The target is the cupin fold metalloprotein WbuC (a cupin domain-containing protein) from Bacteroidales.

Target sequence: MMKLITEELLDSVTRQAKESPRLRMNYNFHTTMDAPIHRLLNALEPGTYLPPHRHTDKEETYLVLRGSLLVFFYDEEGNAIEKAHLNPVEGKYGLEIPPYTWHSIIALESGTAIFEIKKGPYQPLSPQDLASWAPVASDKEGVEAFMKRMLEL

Starting minibinder: QPVDPQQLIRFVEFNYPEEDQPEMVAQIRAAADAGEDLTEAFAENEPMKFLLRAFLEALARNQ

Here is the predicted structure of the unmutated complex.
Amino acid sequence: MMKLITEELLDSVTRQAKESPRLRMNYNFHTTMDAPIHRLLNALEPGTYLPPHRHTDKEETYLVLRGSLLVFFYDEEGNAIEKAHLNPVEGKYGLEIPPYTWHSIIALESGTAIFEIKKGPYQPLSPQDLASWAPVASDKEGVEAFMKRMLEL
Amino acid sequence: QPVDPQQLIRFVEFNYPEEDQPEMVAQIRAAADAGEDLTEAFAENEPMKFLLRAFLEALARNQ
Repeated sequence: MMKLITEELLDSVTRQAKESPRLRMNYNFHTTMDAPIHRLLNALEPGTYLPPHRHTDKEETYLVLRGSLLVFFYDEEGNAIEKAHLNPVEGKYGLEIPPYTWHSIIALESGTAIFEIKKGPYQPLSPQDLASWAPVASDKEGVEAFMKRMLEL
Repeated sequence: QPVDPQQLIRFVEFNYPEEDQPEMVAQIRAAADAGEDLTEAFAENEPMKFLLRAFLEALARNQ
């Protein structure tokens, strides 16, 4: 039986995202974390903070299914060096993130939902791949200032 | 090299279940605010000692 990605599925994941303290929620198509290919939906609400990070040995592909998303790439000092504004209504559907690339994302609209593809298996990120120039998520004032600054770029 | 409390907090916030994070982060902050070395502060605290081990193993795995 085919599994459809529909507005009803996205709305369900969005509802869970709105109820999450982090304001985001994923829905995995892979059944175990050791699967060789991870495919997932990620529902993101404005205000969610995904700390800037990188992956050492994998690309990530994002396809924006609805809503509006900013994606930033950074240098080693935390300066933004590339920016993409993704919105499928405007024909801007997604991007590829290379390995070893510092990146973060910002949801601009309620109901933003993306489809992510990346290599498995899952492993915890090394401390060296968590950006030390970015605020920890529990630093609410730091996160607010960081996201405001990025929104003004 | 002493463990950087901020980097340990990032590691917890990225890699651990959301429901476990508040208590773990609070303990790291309390030790850091007291000026303690985290290895010494958590020496008799098995869950936090296990966290430190996982952190150091993840750091060493990066080749």

All structures and outcomes here are computed rather than measured, so every verdict on binding is a prediction.

## Round 1

What does Glu18Pro + Asn62Arg do, given that binder Glu18 salt-bridges target Arg22 and binder Asn62 hydrogen-bonds to target Gln128?

It ranks about level with the start, which remains the incumbent. Pro18 touches Arg22 without the bridge. Arg62 pairs with target Asp129 but approaches the target's positive Arg54, so gains and losses may cancel.

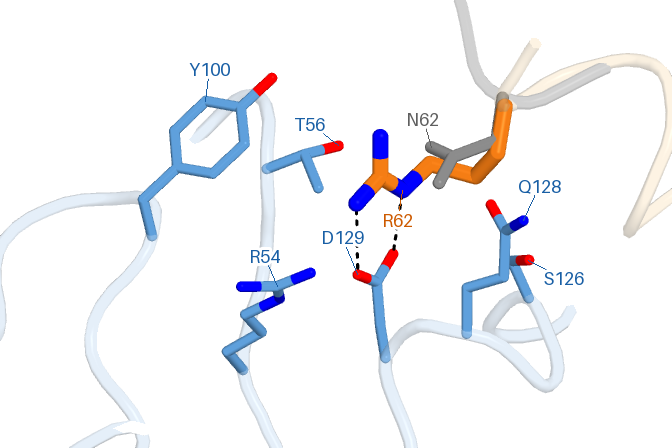
Asn62Arg is shown with the old side chain gray, the new orange, and target residues including Arg54, Gln128 and Asp129 blue. Here and below, any dashes link polar atoms that lie close in one sampled model; a bond that most other predictions lack is treated as absent in the text.

## Round 2

What about Glu18Pro + Thr39Ile + Asn62Arg, which adds a mutation off the interface?

Predicted binding is again essentially unchanged, and the incumbent stays. Ile39 makes no lasting target contact, and the same trade of salt bridges recurs.

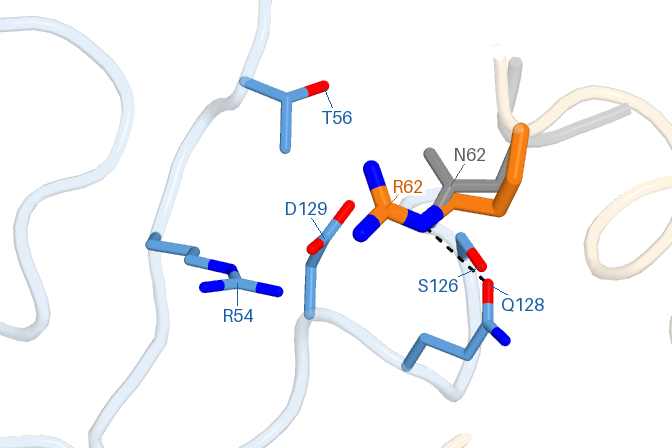
Asn62Arg appears with target Arg54, Gln128 and Asp129.

## Round 3

On the binder's first helix, Arg10 hydrogen-bonds to the target backbone at Ala131, Ser132 and Ala134, Phe14 lies against target His53, Leu125 and Leu130, and Asn15 bonds to Leu125's backbone. How does Arg10Ile + Phe14Trp + Asn15Ile fare?

It ranks far lower, with no reliable placement on the target. Isoleucine side chains cannot hydrogen-bond and tryptophan may be too bulky, but these effects cannot be separated.

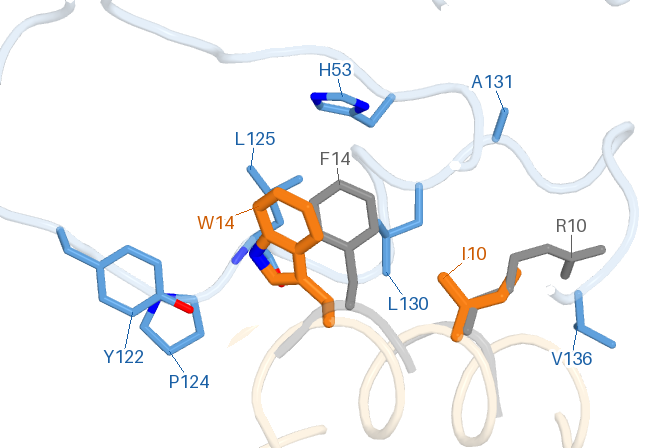
Phe14Trp and Arg10Ile are overlaid on the incumbent's pose near target His53, Leu125 and Leu130.

## Round 4

On the binder's fourth helix, Phe55 rests on target Pro127 and Asn62 bonds to target Gln128. What follows from Phe55Ser + Asn62Ser?

The pair is predicted to diminish binding sharply, and the docking becomes uncertain. Losing an aromatic ring against proline is one plausible cause.

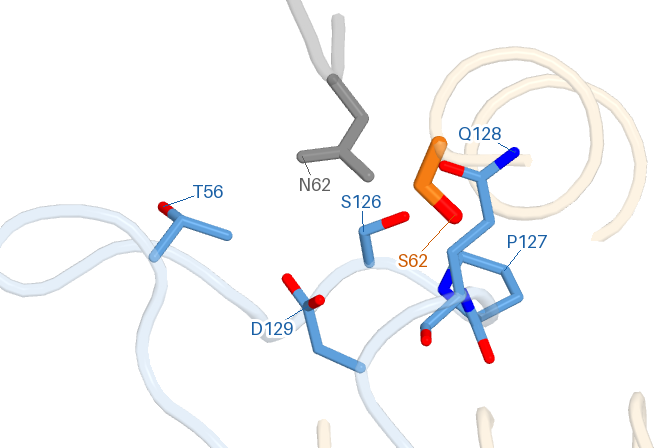
Asn62Ser is superimposed on the incumbent's pose beside target Ser126, Gln128 and Asp129.

## Round 5

How does Phe14His + Leu59Ile compare, changing the ring beside target Leu125 and Leu130 and the leucine against target Pro127 and Gln128?

It is expected to hurt greatly, and no dependable binding geometry emerges. Histidine may be too polar for those target leucines, though Ile59 could also contribute.

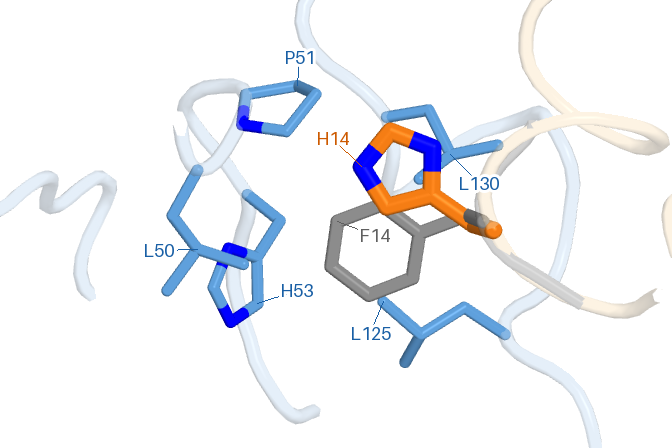
Phe14His is laid onto the incumbent's pose among target His53, Leu125 and Leu130.

## Round 6

What happens when Arg10Asn + Phe14Trp replaces the backbone-binding arginine and that same phenylalanine?

The design ranks far lower and cannot be placed with confidence. Asparagine is polar but probably lacks arginine's reach, and tryptophan may again crowd the site.

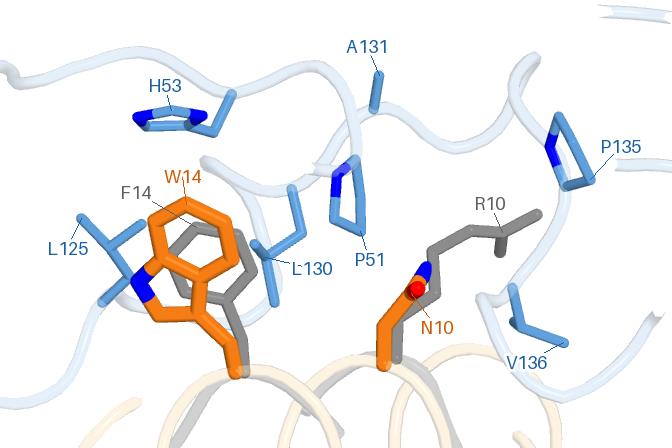
Phe14Trp and Arg10Asn appear with target His53, Leu130 and Val136.

## Round 7

Binder Arg29, on the second helix, hydrogen-bonds to target Ser138, while binder Leu59 touches target Pro127 and Gln128. Where does Arg29Lys + Leu59Tyr land?

It ranks higher and becomes the incumbent. Lys29 keeps the Ser138 bond, and Tyr59 retains the packing while adding a backbone hydrogen bond with Gln128. A closer fit to this loop may be responsible, although neither mutation is tested alone.

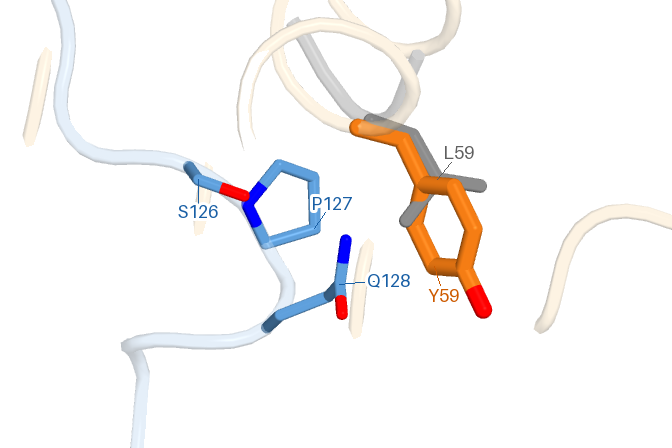
Leu59Tyr is drawn beside target Ser126, Pro127 and Gln128.

## Round 8

Binder Gln7 bonds to the target backbone at Pro127 and Leu130, as binder Asn15 does at Leu125. What does Gln7Glu + Asn15His bring?

It is predicted to diminish binding greatly. His15 keeps its backbone bond and adds a bond to target Tyr122, but Glu7 only grazes Pro127. A likely reason is that glutamate, unlike glutamine, cannot donate hydrogen bonds to backbone carbonyls.

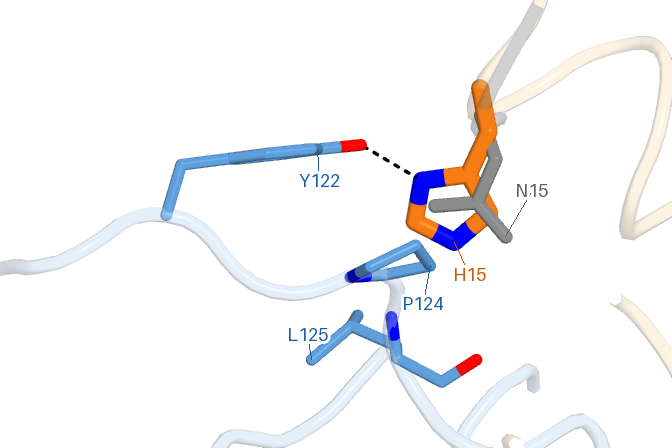
Asn15His appears with target Tyr122, Pro124 and Leu125.

## Round 9

And Gln7Glu + Tyr59Lys, where both outgoing residues touch target Pro127?

This ranks lower. Glu7 again lacks the backbone bonds, while Lys59 keeps its bond with target Gln128 but stops packing against it. Either loss could matter.

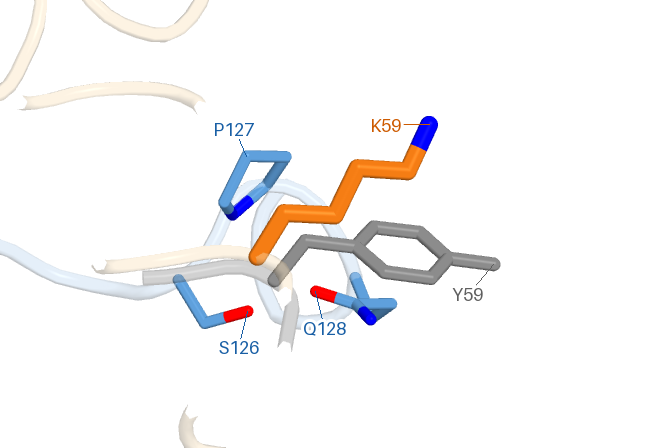
Tyr59Lys is shown against target Ser126, Pro127 and Gln128.

## Round 10

Binder Gln6 only brushes target Val136, and binder Phe50 has no stable target contact. What comes of Gln6Met + Phe50Gln?

The pair is predicted to boost binding and is carried forward. Met6 now settles against Val136, a plausible hydrophobic gain. Gln50 stays off the interface, though an indirect contribution remains possible.

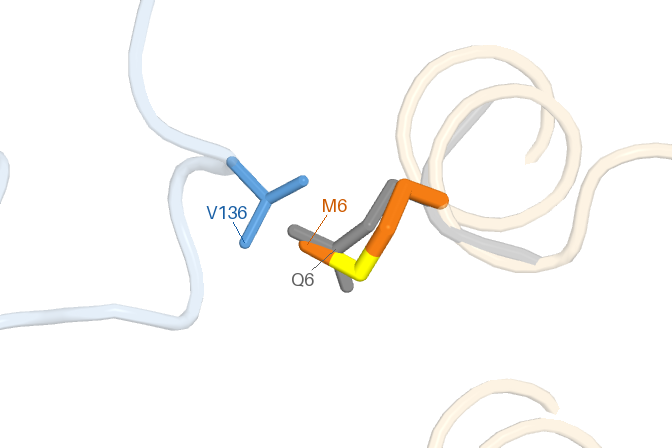
Gln6Met is drawn with target Val136.

## Round 11

Does Ala43Glu + Ala54Arg matter, when neither alanine steadily touches the target?

It is expected to hurt. Glu43 stays clear and Arg54 merely skims target Pro124, so the contacts do not explain the drop.

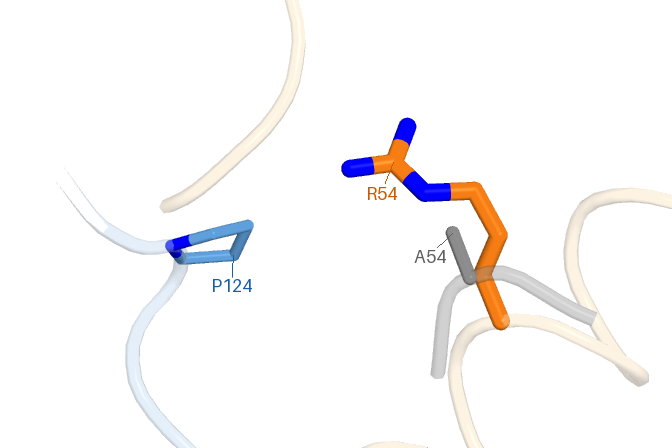
Ala54Arg appears beside target Pro124.

## Round 12

Binder Phe55 lies on target Pro127, and the incumbent's Asn62 now bonds to target Ser126 and Asp129. How does Phe55Tyr + Asn62Asp do?

It ranks higher and takes over as incumbent. Tyr55 keeps the proline contact, and Asp62 bonds to target Thr56. That bond may outweigh placing a negative charge near Asp129, but the contacts give no clear explanation.

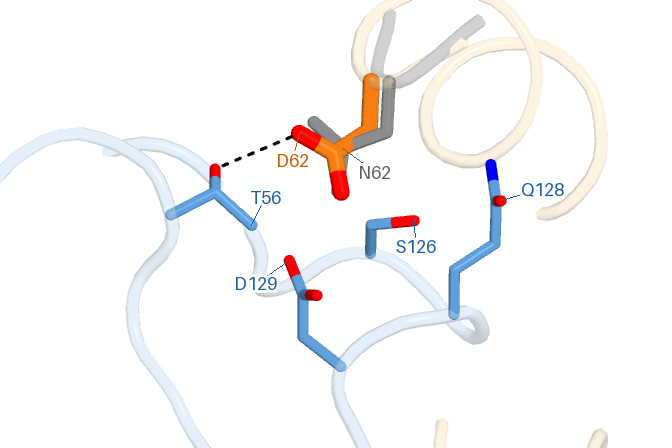
Asn62Asp is shown among target Thr56, Ser126 and Asp129.

## Round 13

The binder's Phe11 touches target Pro124 and Pro127, its Glu18 pairs with target Arg22, and its Tyr59 covers Pro127 and neighbouring Gln128. What about Phe11Ser + Glu18Lys + Tyr59Lys?

It ranks far lower. The binder shifts, the salt bridge disappears and Lys59 scarcely reaches Gln128. Ser11 gains a bond to target Leu125's backbone, probably too little to offset removing aromatic rings and reversing a charge.

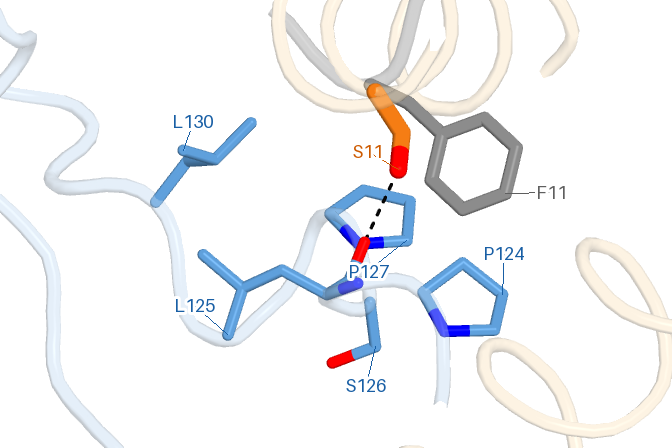
Phe11Ser appears with target Pro124, Leu125 and Pro127.

## Round 14

What does Arg10Tyr + Glu18Arg do, replacing the residues that hold the target's backbone around Ala131 and its Arg22?

It is expected to hurt severely, leaving no trustworthy pose. Tyrosine probably cannot reproduce arginine's hydrogen bonds, and Arg18 may repel Arg22.

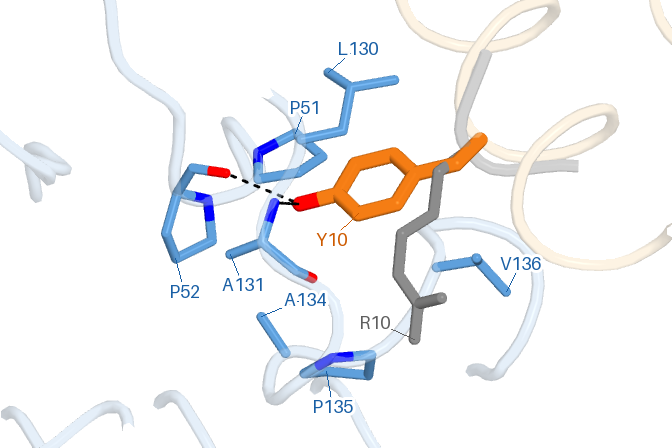
Arg10Tyr is drawn near target Leu130, Ala131, Ala134 and Val136.

## Round 15

How does Phe11Val + Glu18Asn fare, altering the ring on target Pro124 and Pro127 and the partner of target Arg22?

It is predicted to diminish binding. Val11 trades Pro124 for target Leu130, and Asn18 loses steady contact. Both side chains may be too short to do their predecessors' work.

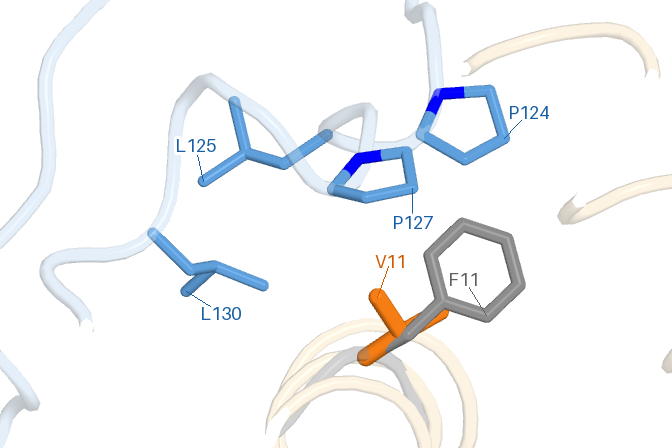
Phe11Val is shown with target Pro124, Pro127 and Leu130.

## Round 16

Binder Val25 hardly reaches target Ser138, while binder Arg61 bonds to target Gln123 and the backbone of target Pro124. Where does Val25Ile + Arg61Asp rank?

It ranks far lower. Ile25 remains marginal and Asp61 loses hold of the target, making the missing arginine the likelier cause.

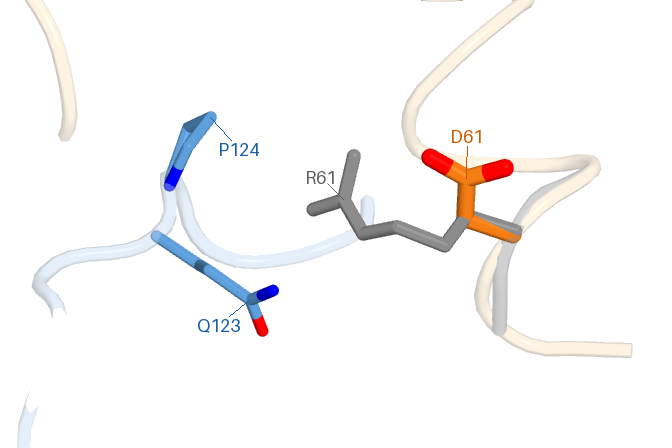
Arg61Asp appears beside target Gln123 and Pro124.

## Round 17

The binder's Asp20 lies off the interface, its Tyr55 touches target Pro127, and its Asp62 bonds to target Thr56 near target Asp129. What does Asp20Leu + Tyr55Phe + Asp62Asn give?

It is expected to help and becomes the incumbent. Phe55 keeps the proline contact, and Asn62 bonds with target Gln128 and Asp129, although binder Gln7 loses its backbone bonds. Relieved repulsion is a tempting explanation, but these reversions undo round 12, itself a gain. That points to Leu20, whose role the contacts do not explain.

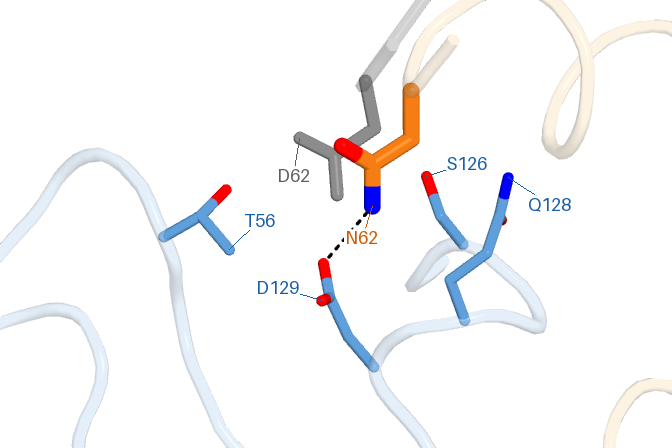
Asp62Asn is drawn among target Thr56, Ser126, Gln128 and Asp129.

## Round 18

Binder Gln7 now simply rests on target Pro127, while binder Asn15 still bonds to target Leu125's backbone. What follows from Gln7Glu + Asn15Met?

It ranks far lower, without a reliable docked structure. Methionine's side chain cannot supply that bond, and glutamate's charge may be unwelcome beside the loop.

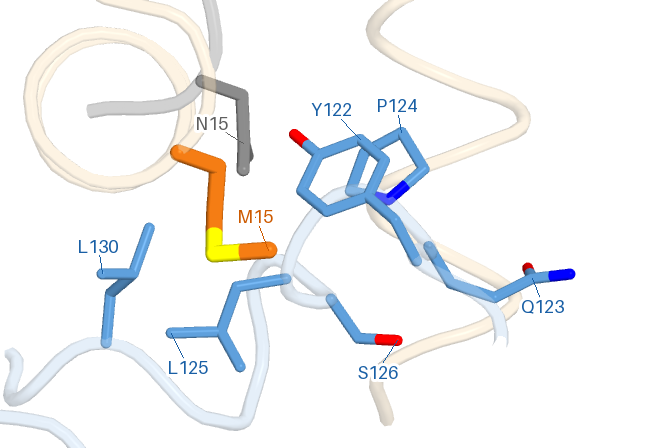
Asn15Met is overlaid on the incumbent's pose near target Tyr122, Pro124 and Leu125.

## What the target wants

The best design comes from round 17. It carries Gln6Met + Asp20Leu + Arg29Lys + Phe50Gln + Leu59Tyr and ranks far higher than the start.

Final sequence: QPVDPMQLIRFVEFNYPEELQPEMVAQIKAAADAGEDLTEAFAENEPMKQLLRAFLEAYARNQ

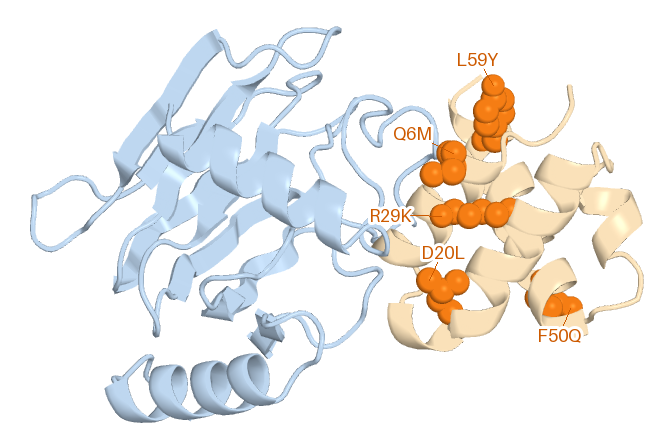
The final complex shows the target pale blue, the binder pale orange, and side chains that differ from the start as orange spheres.

The predictions favor a binder whose first and fourth helices grip the target loop from Gln123 to Ser138. Nonpolar packing comes from binder Phe11, Phe55 and Tyr59 around target Pro127, binder Phe14 against target Leu125 and Leu130, and binder Met6 and Ile9 on target Val136. The loop's backbone calls for hydrogen-bonding side chains, supplied by binder Arg10, Glu13, Asn15 and Arg61. Binder position 55 accepts phenylalanine or tyrosine, and 62 accepts asparagine, aspartate or arginine.

Because the mutations come in groups, individual blame is tentative. Still, the predictions disfavor replacing binder Arg10 or Phe14, shrinking the aromatics at 11 or 55, placing acids at 7 or 61, making 15 nonpolar, or putting lysine at 59 or a positive charge at 18.